Nanobody side chains at the surface of PemK

The surface that this nanobody covered on the growth inhibitor PemK, from Pseudomonadota, consisted of a loop, the short strand following it and one face of a neighbouring helix. The structures and outcomes described here were all computed, and none was confirmed by experiment.

The target sequence, possibly one domain of the protein: MNRLQVVPLTSNTGRLYPSEVVVTVGNQSSKAMADQLTTVAKERLTGKVGQLSRAELKGVEHVVKIQLGLPL

The starting nanobody: QVQLQESGGGLVQPGGSLRLSCAASGFTVRNRDMRWYRQAPGEEREFVAFIISGEDYTNYADSVKGRFTISRDNGKNTLYLQMNSLKPEDTAVYFCVAVHNPNNESWGQGTQVTVSS

This is the structural model for those sequences.
Amino acid sequence: MNRLQVVPLTSNTGRLYPSEVVVTVGNQSSKAMADQLTTVAKERLTGKVGQLSRAELKGVEHVVKIQLGLPL
Amino acid sequence: QVQLQESGGGLVQPGGSLRLSCAASGFTVRNRDMRWYRQAPGEEREFVAFIISGEDYTNYADSVKGRFTISRDNGKNTLYLQMNSLKPEDTAVYFCVAVHNPNNESWGQGTQVTVSS
């Protein structure tokens, strides 16, 4: 499979919409925007900047479920 | 029928502490993503802290990390914001927010916090 689903991050955390959650990557705060869940080609992934903790991953999973109307 | 009522604001000196409360009715605080926002005069509302439903995952705006703590008491159906080491730039109206779904948020009326000598 040469495509992936991704949840974009932005460092602009001043407003947090319902399907967004704050995470920390590389000692910097960002927000994950589950309302912008999208598919990208694998070649657009050019480097790894960090890894989310288990708790942060659960937070992202949570807002993805909210966005998609899935059971929590 | 959903209501959020903030309390605990007031005037405090720099370096002081306050604890804000947000009493909720019409829903269970444990079952909602809950957030605090603030708005200083002439500014847009800004995110302060959140706690997600069913889990104790929390996070904060960079400007308050290490000084503020969000928590909830499910027995009292109440959200809290413990604010320590307060600074003049923390002066704002603080709002409690409940997220019911992607298209529906409830906001309280706000409580004023003033940090001044």

Residues are numbered sequentially along each chain, without an antibody numbering scheme. On the target, the loop ran from Arg15 to Ser19, the strand carried Glu20, Val21 and Val22, and the helix stretched from Arg54 to Gln67. Each variant was made from the best design so far and compared with it.

The first variant was S53Y in CDR2, where the serine had hydrogen-bonded to the target's His62. The change was predicted to be harmless but no help, and serine stayed. The tyrosine lay against His62 and reached the target's Leu72, apparently trading a polar contact for nonpolar ones of similar value.

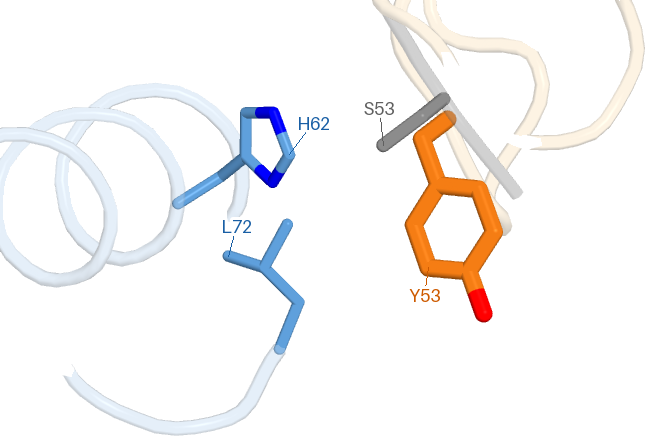
S53Y beside the target's His62 and Leu72, with the old side chain in gray, the new one in orange and target residues in blue. In every panel, a dashed line is a polar contact in that particular model; only those that persist from model to model count as bonds in the text.

V99I and P102A came together in CDR3. Val99 had rested on the target's Pro18, and Pro102 on its Ile66. The modelled interface improved, and both changes were carried forward. The new residues kept the same partners, while the binder's Glu105 lost contact with Pro18. Isoleucine may have fitted the proline better, or alanine may have let the loop relax, but neither was tested alone.

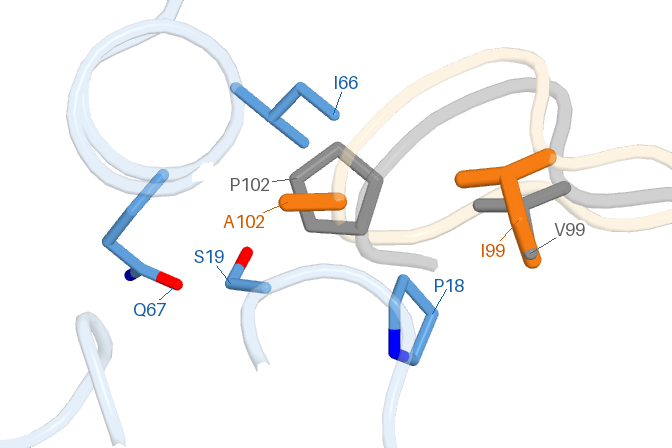
V99I and P102A with the target's Pro18, Ser19, Ile66 and Gln67.

In the same CDR, N101F replaced an asparagine that only grazed the target's Pro18 and Ile66. This brought a predicted loss and was dropped. The phenylalanine found no stable partner, and the binder's Arg35 lost its hydrogen bonds to the backbone of the target's Leu16 and Glu20. A bulky ring here may have disturbed how the binder sat on the target loop.

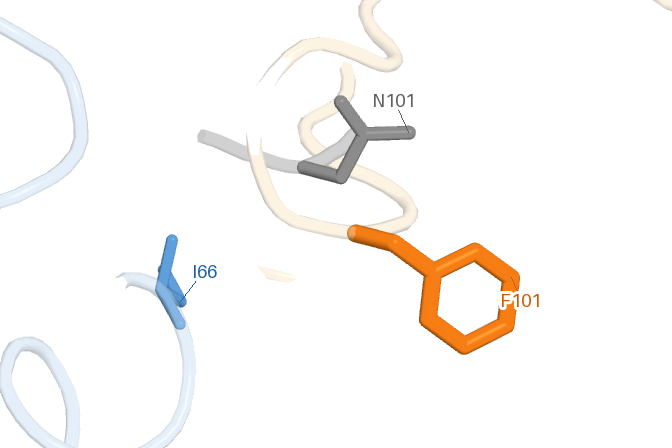
N101F near the target's Ile66.

D33Y altered a CDR1 aspartate that had hydrogen-bonded to the target's His62. The modelled interface improved, and tyrosine became part of the best design so far. It hydrogen-bonded to the backbone of the target's Glu20 while lying against His62, Val63 and Ile66. Tyrosine probably suited this spot because its ring could cover a nonpolar patch of helix while its hydroxyl reached the strand.

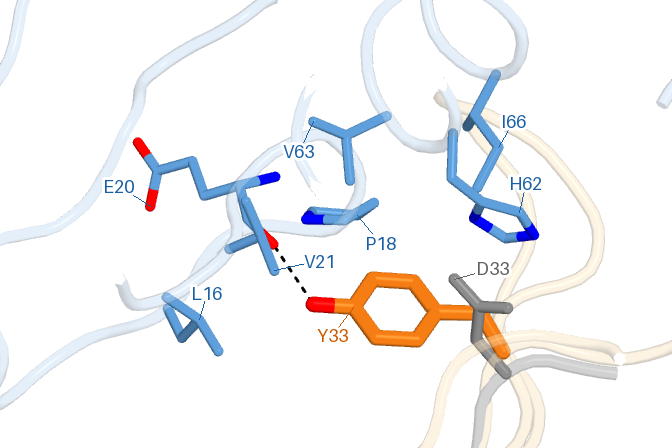
D33Y among the target's Glu20, His62, Val63 and Ile66.

Y57S shortened a CDR2 tyrosine that had contacted the target's Val21, Ala55 and Glu56 and hydrogen-bonded to the backbone of Val22. The change was predicted to be harmful and was not kept. Serine merely brushed Ala55. Although it retained a hydroxyl, it presumably lacked the length and surface to link strand and helix.

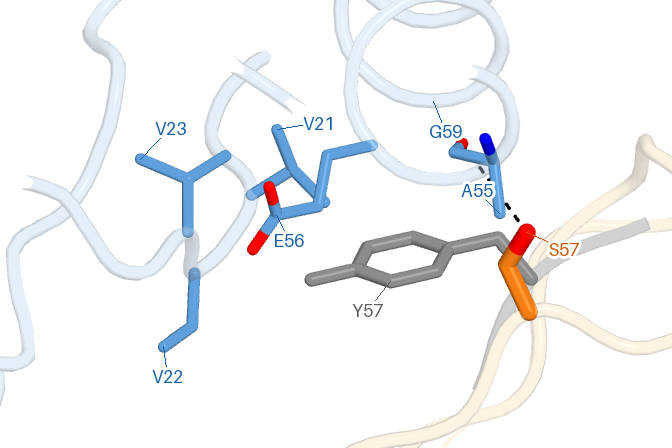
Y57S with the target's Val21, Val22, Ala55 and Glu56.

R35K and I52L were made together. Arg35, in CDR1, had lain against the target's Leu16 and hydrogen-bonded to the backbone of Leu16, Tyr17, Pro18 and Glu20. Ile52, in CDR2, had sat against the target's Lys58, Gly59 and His62. The result was a large predicted loss, and both were discarded. Lysine kept the bonds to Leu16 and Tyr17 only, and leucine touched just His62. Either could have been responsible: a lysine amine cannot span as many backbone carbonyls as a guanidinium group, and leucine branches at a different point from isoleucine.

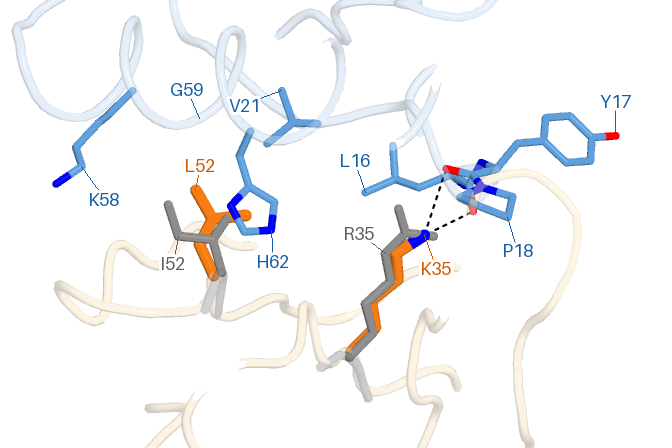
R35K and I52L with the target's Leu16, Tyr17, Pro18, Lys58, Gly59 and His62.

I52N put a polar residue in place of that same isoleucine on the target helix. The modelled interface deteriorated sharply, so isoleucine remained. The binder could not be placed reliably, which left no contacts to interpret. Glycine leaves an exposed flat patch on a helix, and an amide may have been a poor cover for the one at the target's Gly59.

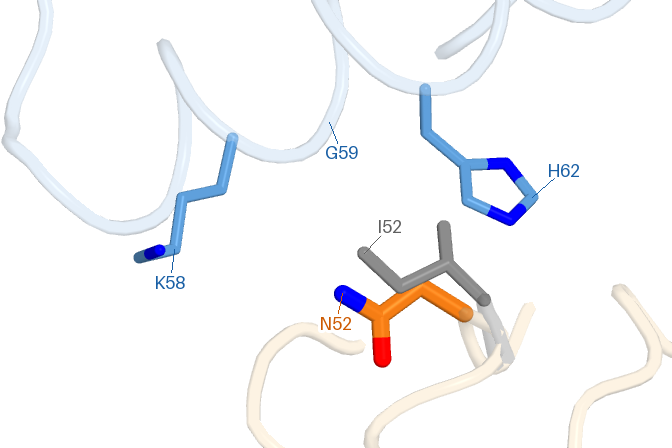
I52N laid onto the earlier design's pose, with the target's Lys58, Gly59 and His62.

Another variant paired R35K with S53Q. The arginine had gripped the backbone of the target loop, while Ser53 touched the target's His62 and made a backbone hydrogen bond with it. The pair was predicted to be very harmful and was set aside. Again the binder's position was uncertain. Lysine at 35 was shared with the earlier pair, which cast suspicion on it, although glutamine could also have contributed.

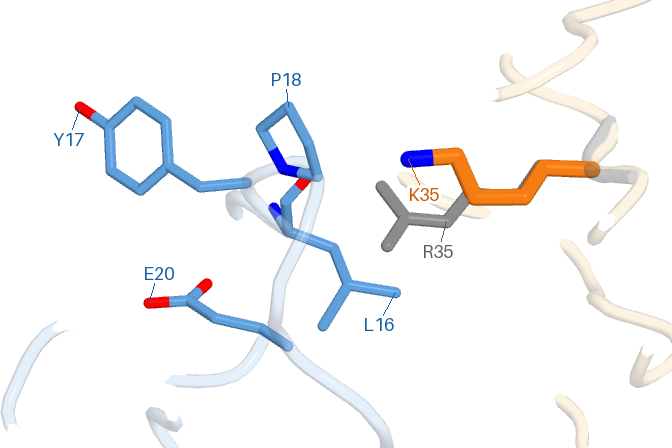
R35K laid onto the earlier design's pose, with the target's Leu16, Tyr17, Pro18 and Glu20.

With I52Y, an aromatic ring replaced the isoleucine facing the target's Lys58, Gly59 and His62. A large predicted loss followed, and the change was rejected. Tyrosine kept those partners and added hydrogen bonds to the backbone of Ala55 and Gly59, but the binder's Tyr57 and Asn59 lost contact with the target's Val21 and Val22, respectively. The larger side chain may have eased CDR2 away from the strand. Together with the asparagine result, this suggested a site wanting a compact, nonpolar residue.

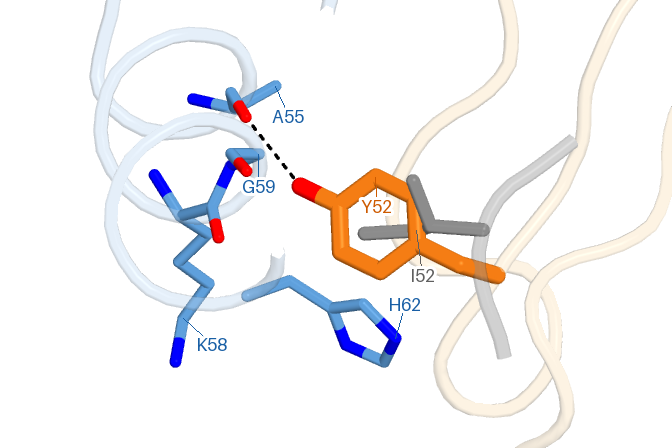
I52Y beside the target's Ala55, Lys58, Gly59 and His62.

N101T returned to the CDR3 asparagine at the fringe of the target's Pro18 and Ile66. It gave a predicted gain and was carried forward. Threonine was just as peripheral, so its own contacts did not explain the result. Elsewhere, the binder's Phe50 regained the target's Leu16, Tyr57 settled onto Val22 and Ser53 moved from His62 to Lys58, while Tyr33 left His62 and Phe47 left Val22. A small branched residue may have shaped CDR3 favorably where the bulky phenylalanine had not.

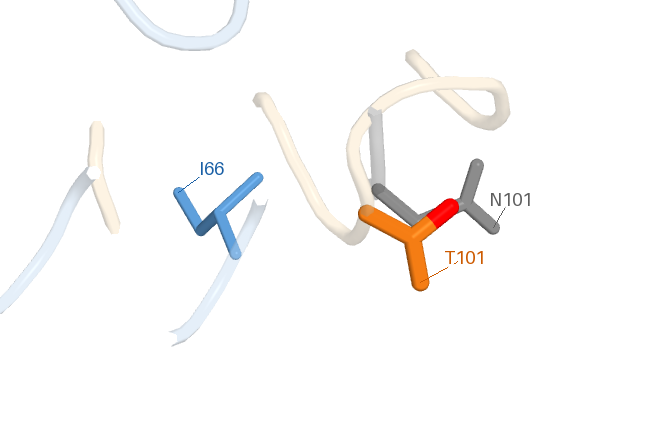
N101T near the target's Ile66.

In CDR1, N31L replaced an asparagine that had only slight contact with the target's His62. The modelled interface deteriorated, and asparagine was retained. Leucine just skimmed the target's Leu72, and the binder's Ser53 lost Lys58. The new hydrophobic side chain seemed to find little to bury itself against.

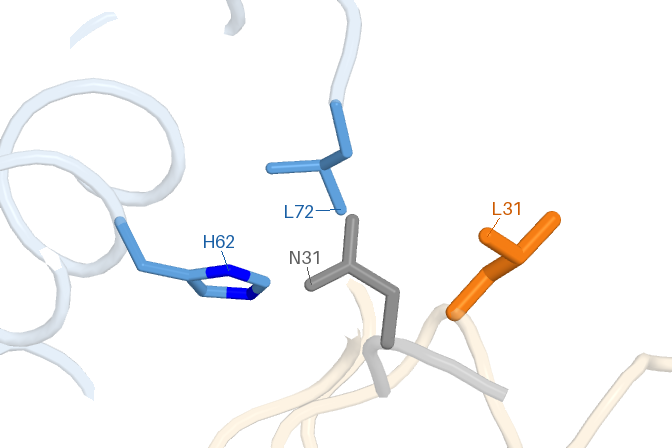
N31L with the target's His62 and Leu72.

Y33D and S53D introduced two aspartates. Tyr33 had linked the target's Glu20 backbone to Val63 and Ile66, and Ser53 had rested against its Lys58. The combination was predicted to be harmful and was dropped. The binder shifted: Asp33 hydrogen-bonded to His62, Asp53 formed no lasting contact despite the nearby lysine, and Arg35 lost its bonds to the target's Leu16 and Glu20. Removing the ring was a plausible cause given the earlier D33Y result, but the two effects could not be separated.

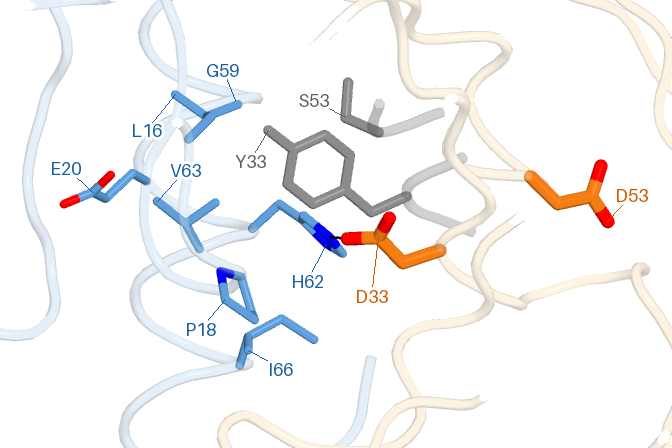
Y33D and S53D with the target's Glu20, His62, Val63 and Ile66.

Y33S, made alone, removed the same ring from the target's Val63 and Ile66, along with its bond to Glu20. The predicted loss was large, and tyrosine stayed. Serine touched only His62, and the binder's Ile52, Ser53 and Tyr57 each gave up a contact. A hydroxyl without the ring was apparently unable to hold strand and helix together against the binder.

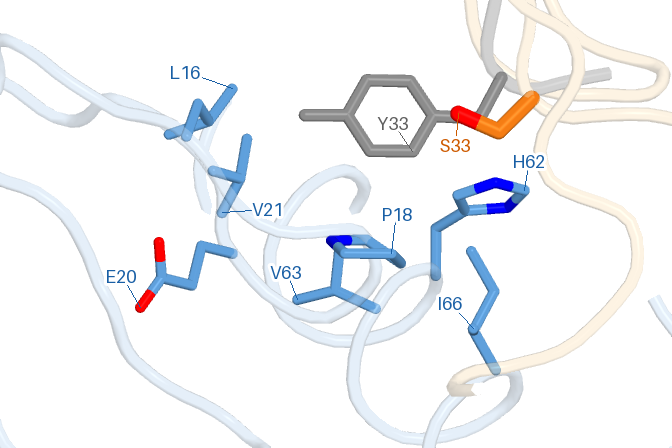
Y33S among the target's Glu20, His62, Val63 and Ile66.

N59D swapped an amide for a carboxylate at a CDR2 position lying against the target's Val22. The modelled interface deteriorated markedly, so the change was not adopted. Aspartate still touched Val22, and the only contact lost was between the binder's Ser53 and the target's Lys58, which hardly accounted for so large an effect. The cost may have come from placing a charge against a nonpolar side chain.

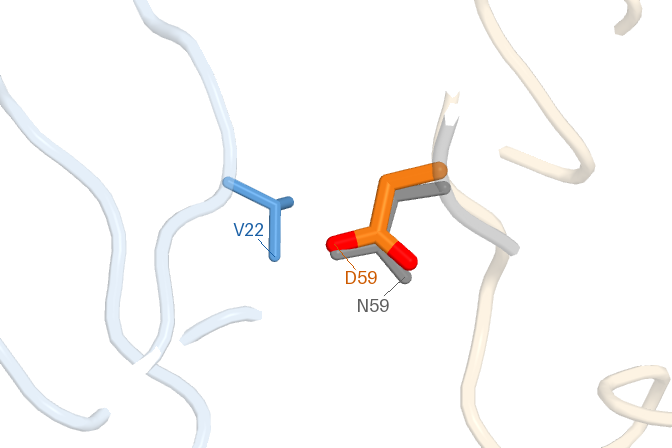
N59D beside the target's Val22.

S53T and Y57L were combined in CDR2. Ser53 had touched the target's Lys58, while Tyr57 had spanned Val21, Val22, Ala55 and Glu56 and bonded to the Val22 backbone. This variant showed a large predicted loss and was discarded. Threonine contacted Lys58 and His62. Leucine kept Ala55 and Glu56 on the helix but lost the strand entirely, suggesting that hydrophobic bulk could not replace tyrosine's reach and hydroxyl.

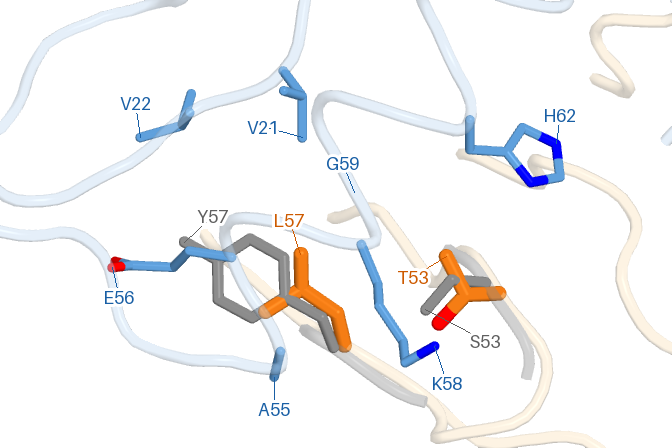
S53T and Y57L with the target's Val21, Val22, Ala55, Glu56, Lys58 and His62.

S53T was then made by itself, again replacing the serine against the target's Lys58. The modelled interface was essentially unchanged, and serine was kept. Threonine made the same contact, although the binder's Tyr57 slipped off the side of the target's Val22. This tolerance pointed to Y57L as the main source of the preceding loss.

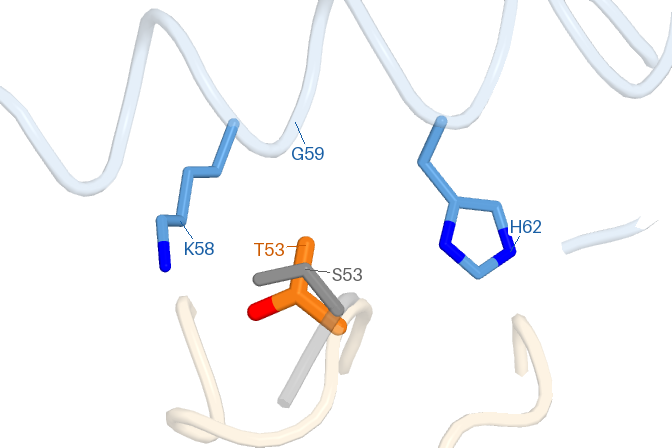
S53T with the target's Lys58, Gly59 and His62.

Y57K placed a flexible, charged side chain where tyrosine had bridged the target's strand valines and its Ala55 and Glu56. It was predicted to be severely harmful and went no further. No dependable binding position emerged. Lysine might have paired with Glu56, but like serine and leucine it lacked the hydroxyl-tipped ring that this site seemed to need.

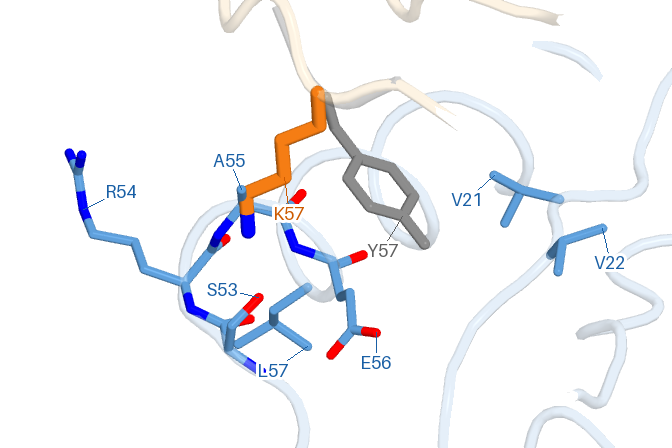
Y57K laid onto the earlier design's pose, with the target's Val21, Val22, Ala55 and Glu56.

I99V and T101N restored two starting residues in CDR3, where Ile99 had rested on the target's Pro18 and Thr101 had lightly touched Pro18 and Ile66. The outcome was a predicted loss, and neither was kept. Both positions retained their partners, but the binder's Tyr33 lost Ile66 and Ser53 lost Lys58. This agreed with the earlier benefit of threonine, leaving the contribution of isoleucine unresolved.

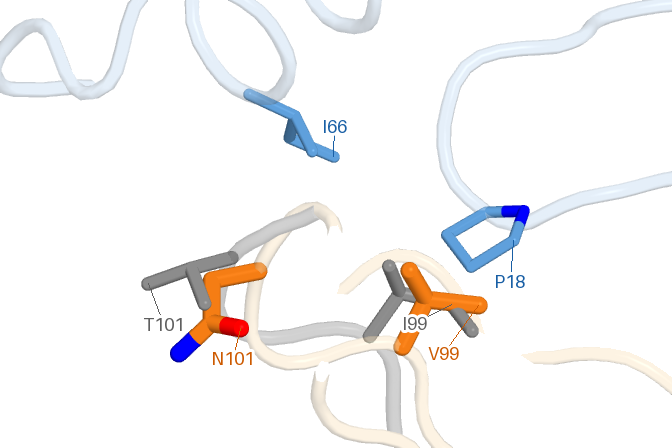
I99V and T101N with the target's Pro18 and Ile66.

Y33E exchanged the tyrosine that contacted the target's Glu20 backbone, Val63 and Ile66 for a long acidic residue. The modelled interface deteriorated greatly, and tyrosine was retained. Glutamate made only glancing contact with Pro18, Glu20, His62 and Val63. Its carboxylate could neither donate the backbone hydrogen bond nor cover the nonpolar patch, which probably explained why extra length did not help.

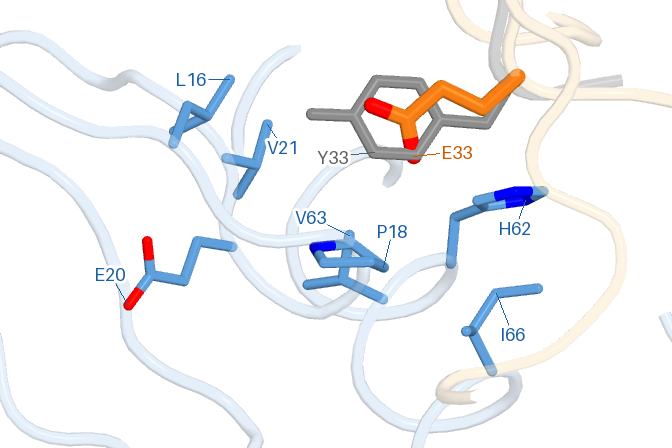
Y33E with the target's Pro18, Glu20, His62, Val63 and Ile66.

The best design overall was the one reached with N101T, which also carried D33Y, V99I and P102A. It showed a large predicted gain over the start, and its interface was modelled with confidence.

Its sequence: QVQLQESGGGLVQPGGSLRLSCAASGFTVRNRYMRWYRQAPGEEREFVAFIISGEDYTNYADSVKGRFTISRDNGKNTLYLQMNSLKPEDTAVYFCVAIHTANNESWGQGTQVTVSS

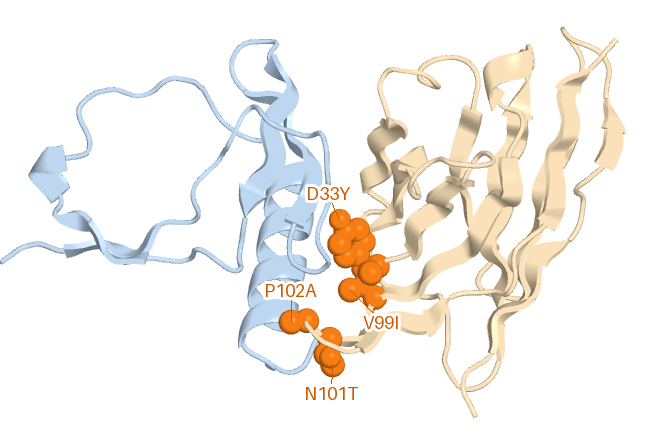
The final complex, with the target in pale blue, the binder in pale orange and the side chains that differ from the start as orange spheres.

The predictions favored a binder that bridged PemK's strand and helix with tyrosines at 33 and 57, each laying its ring on the target and hydrogen-bonding to the strand backbone. They also favored compact, nonpolar isoleucine at 52 over the target's Gly59, and neutral asparagine at 59 against its Val22. Arginine at 35 held the backbone of the target loop and appeared preferable to lysine, though that change was never isolated. The binder's Phe47 and Phe50 covered the target's Leu16, and its Glu44 and Glu55 formed salt bridges with Arg15 and Arg54, but these positions were not varied.

In CDR3 the predictions favored threonine at 101, with Ile99 and Ala102 supported only as a pair, while position 53 accepted serine, threonine or tyrosine. The changes to avoid, as modelled, were removing either bridging tyrosine, putting an acid at 33 or 59, making 52 polar or bulky, and adding large hydrophobic side chains at the peripheral positions 31 and 101.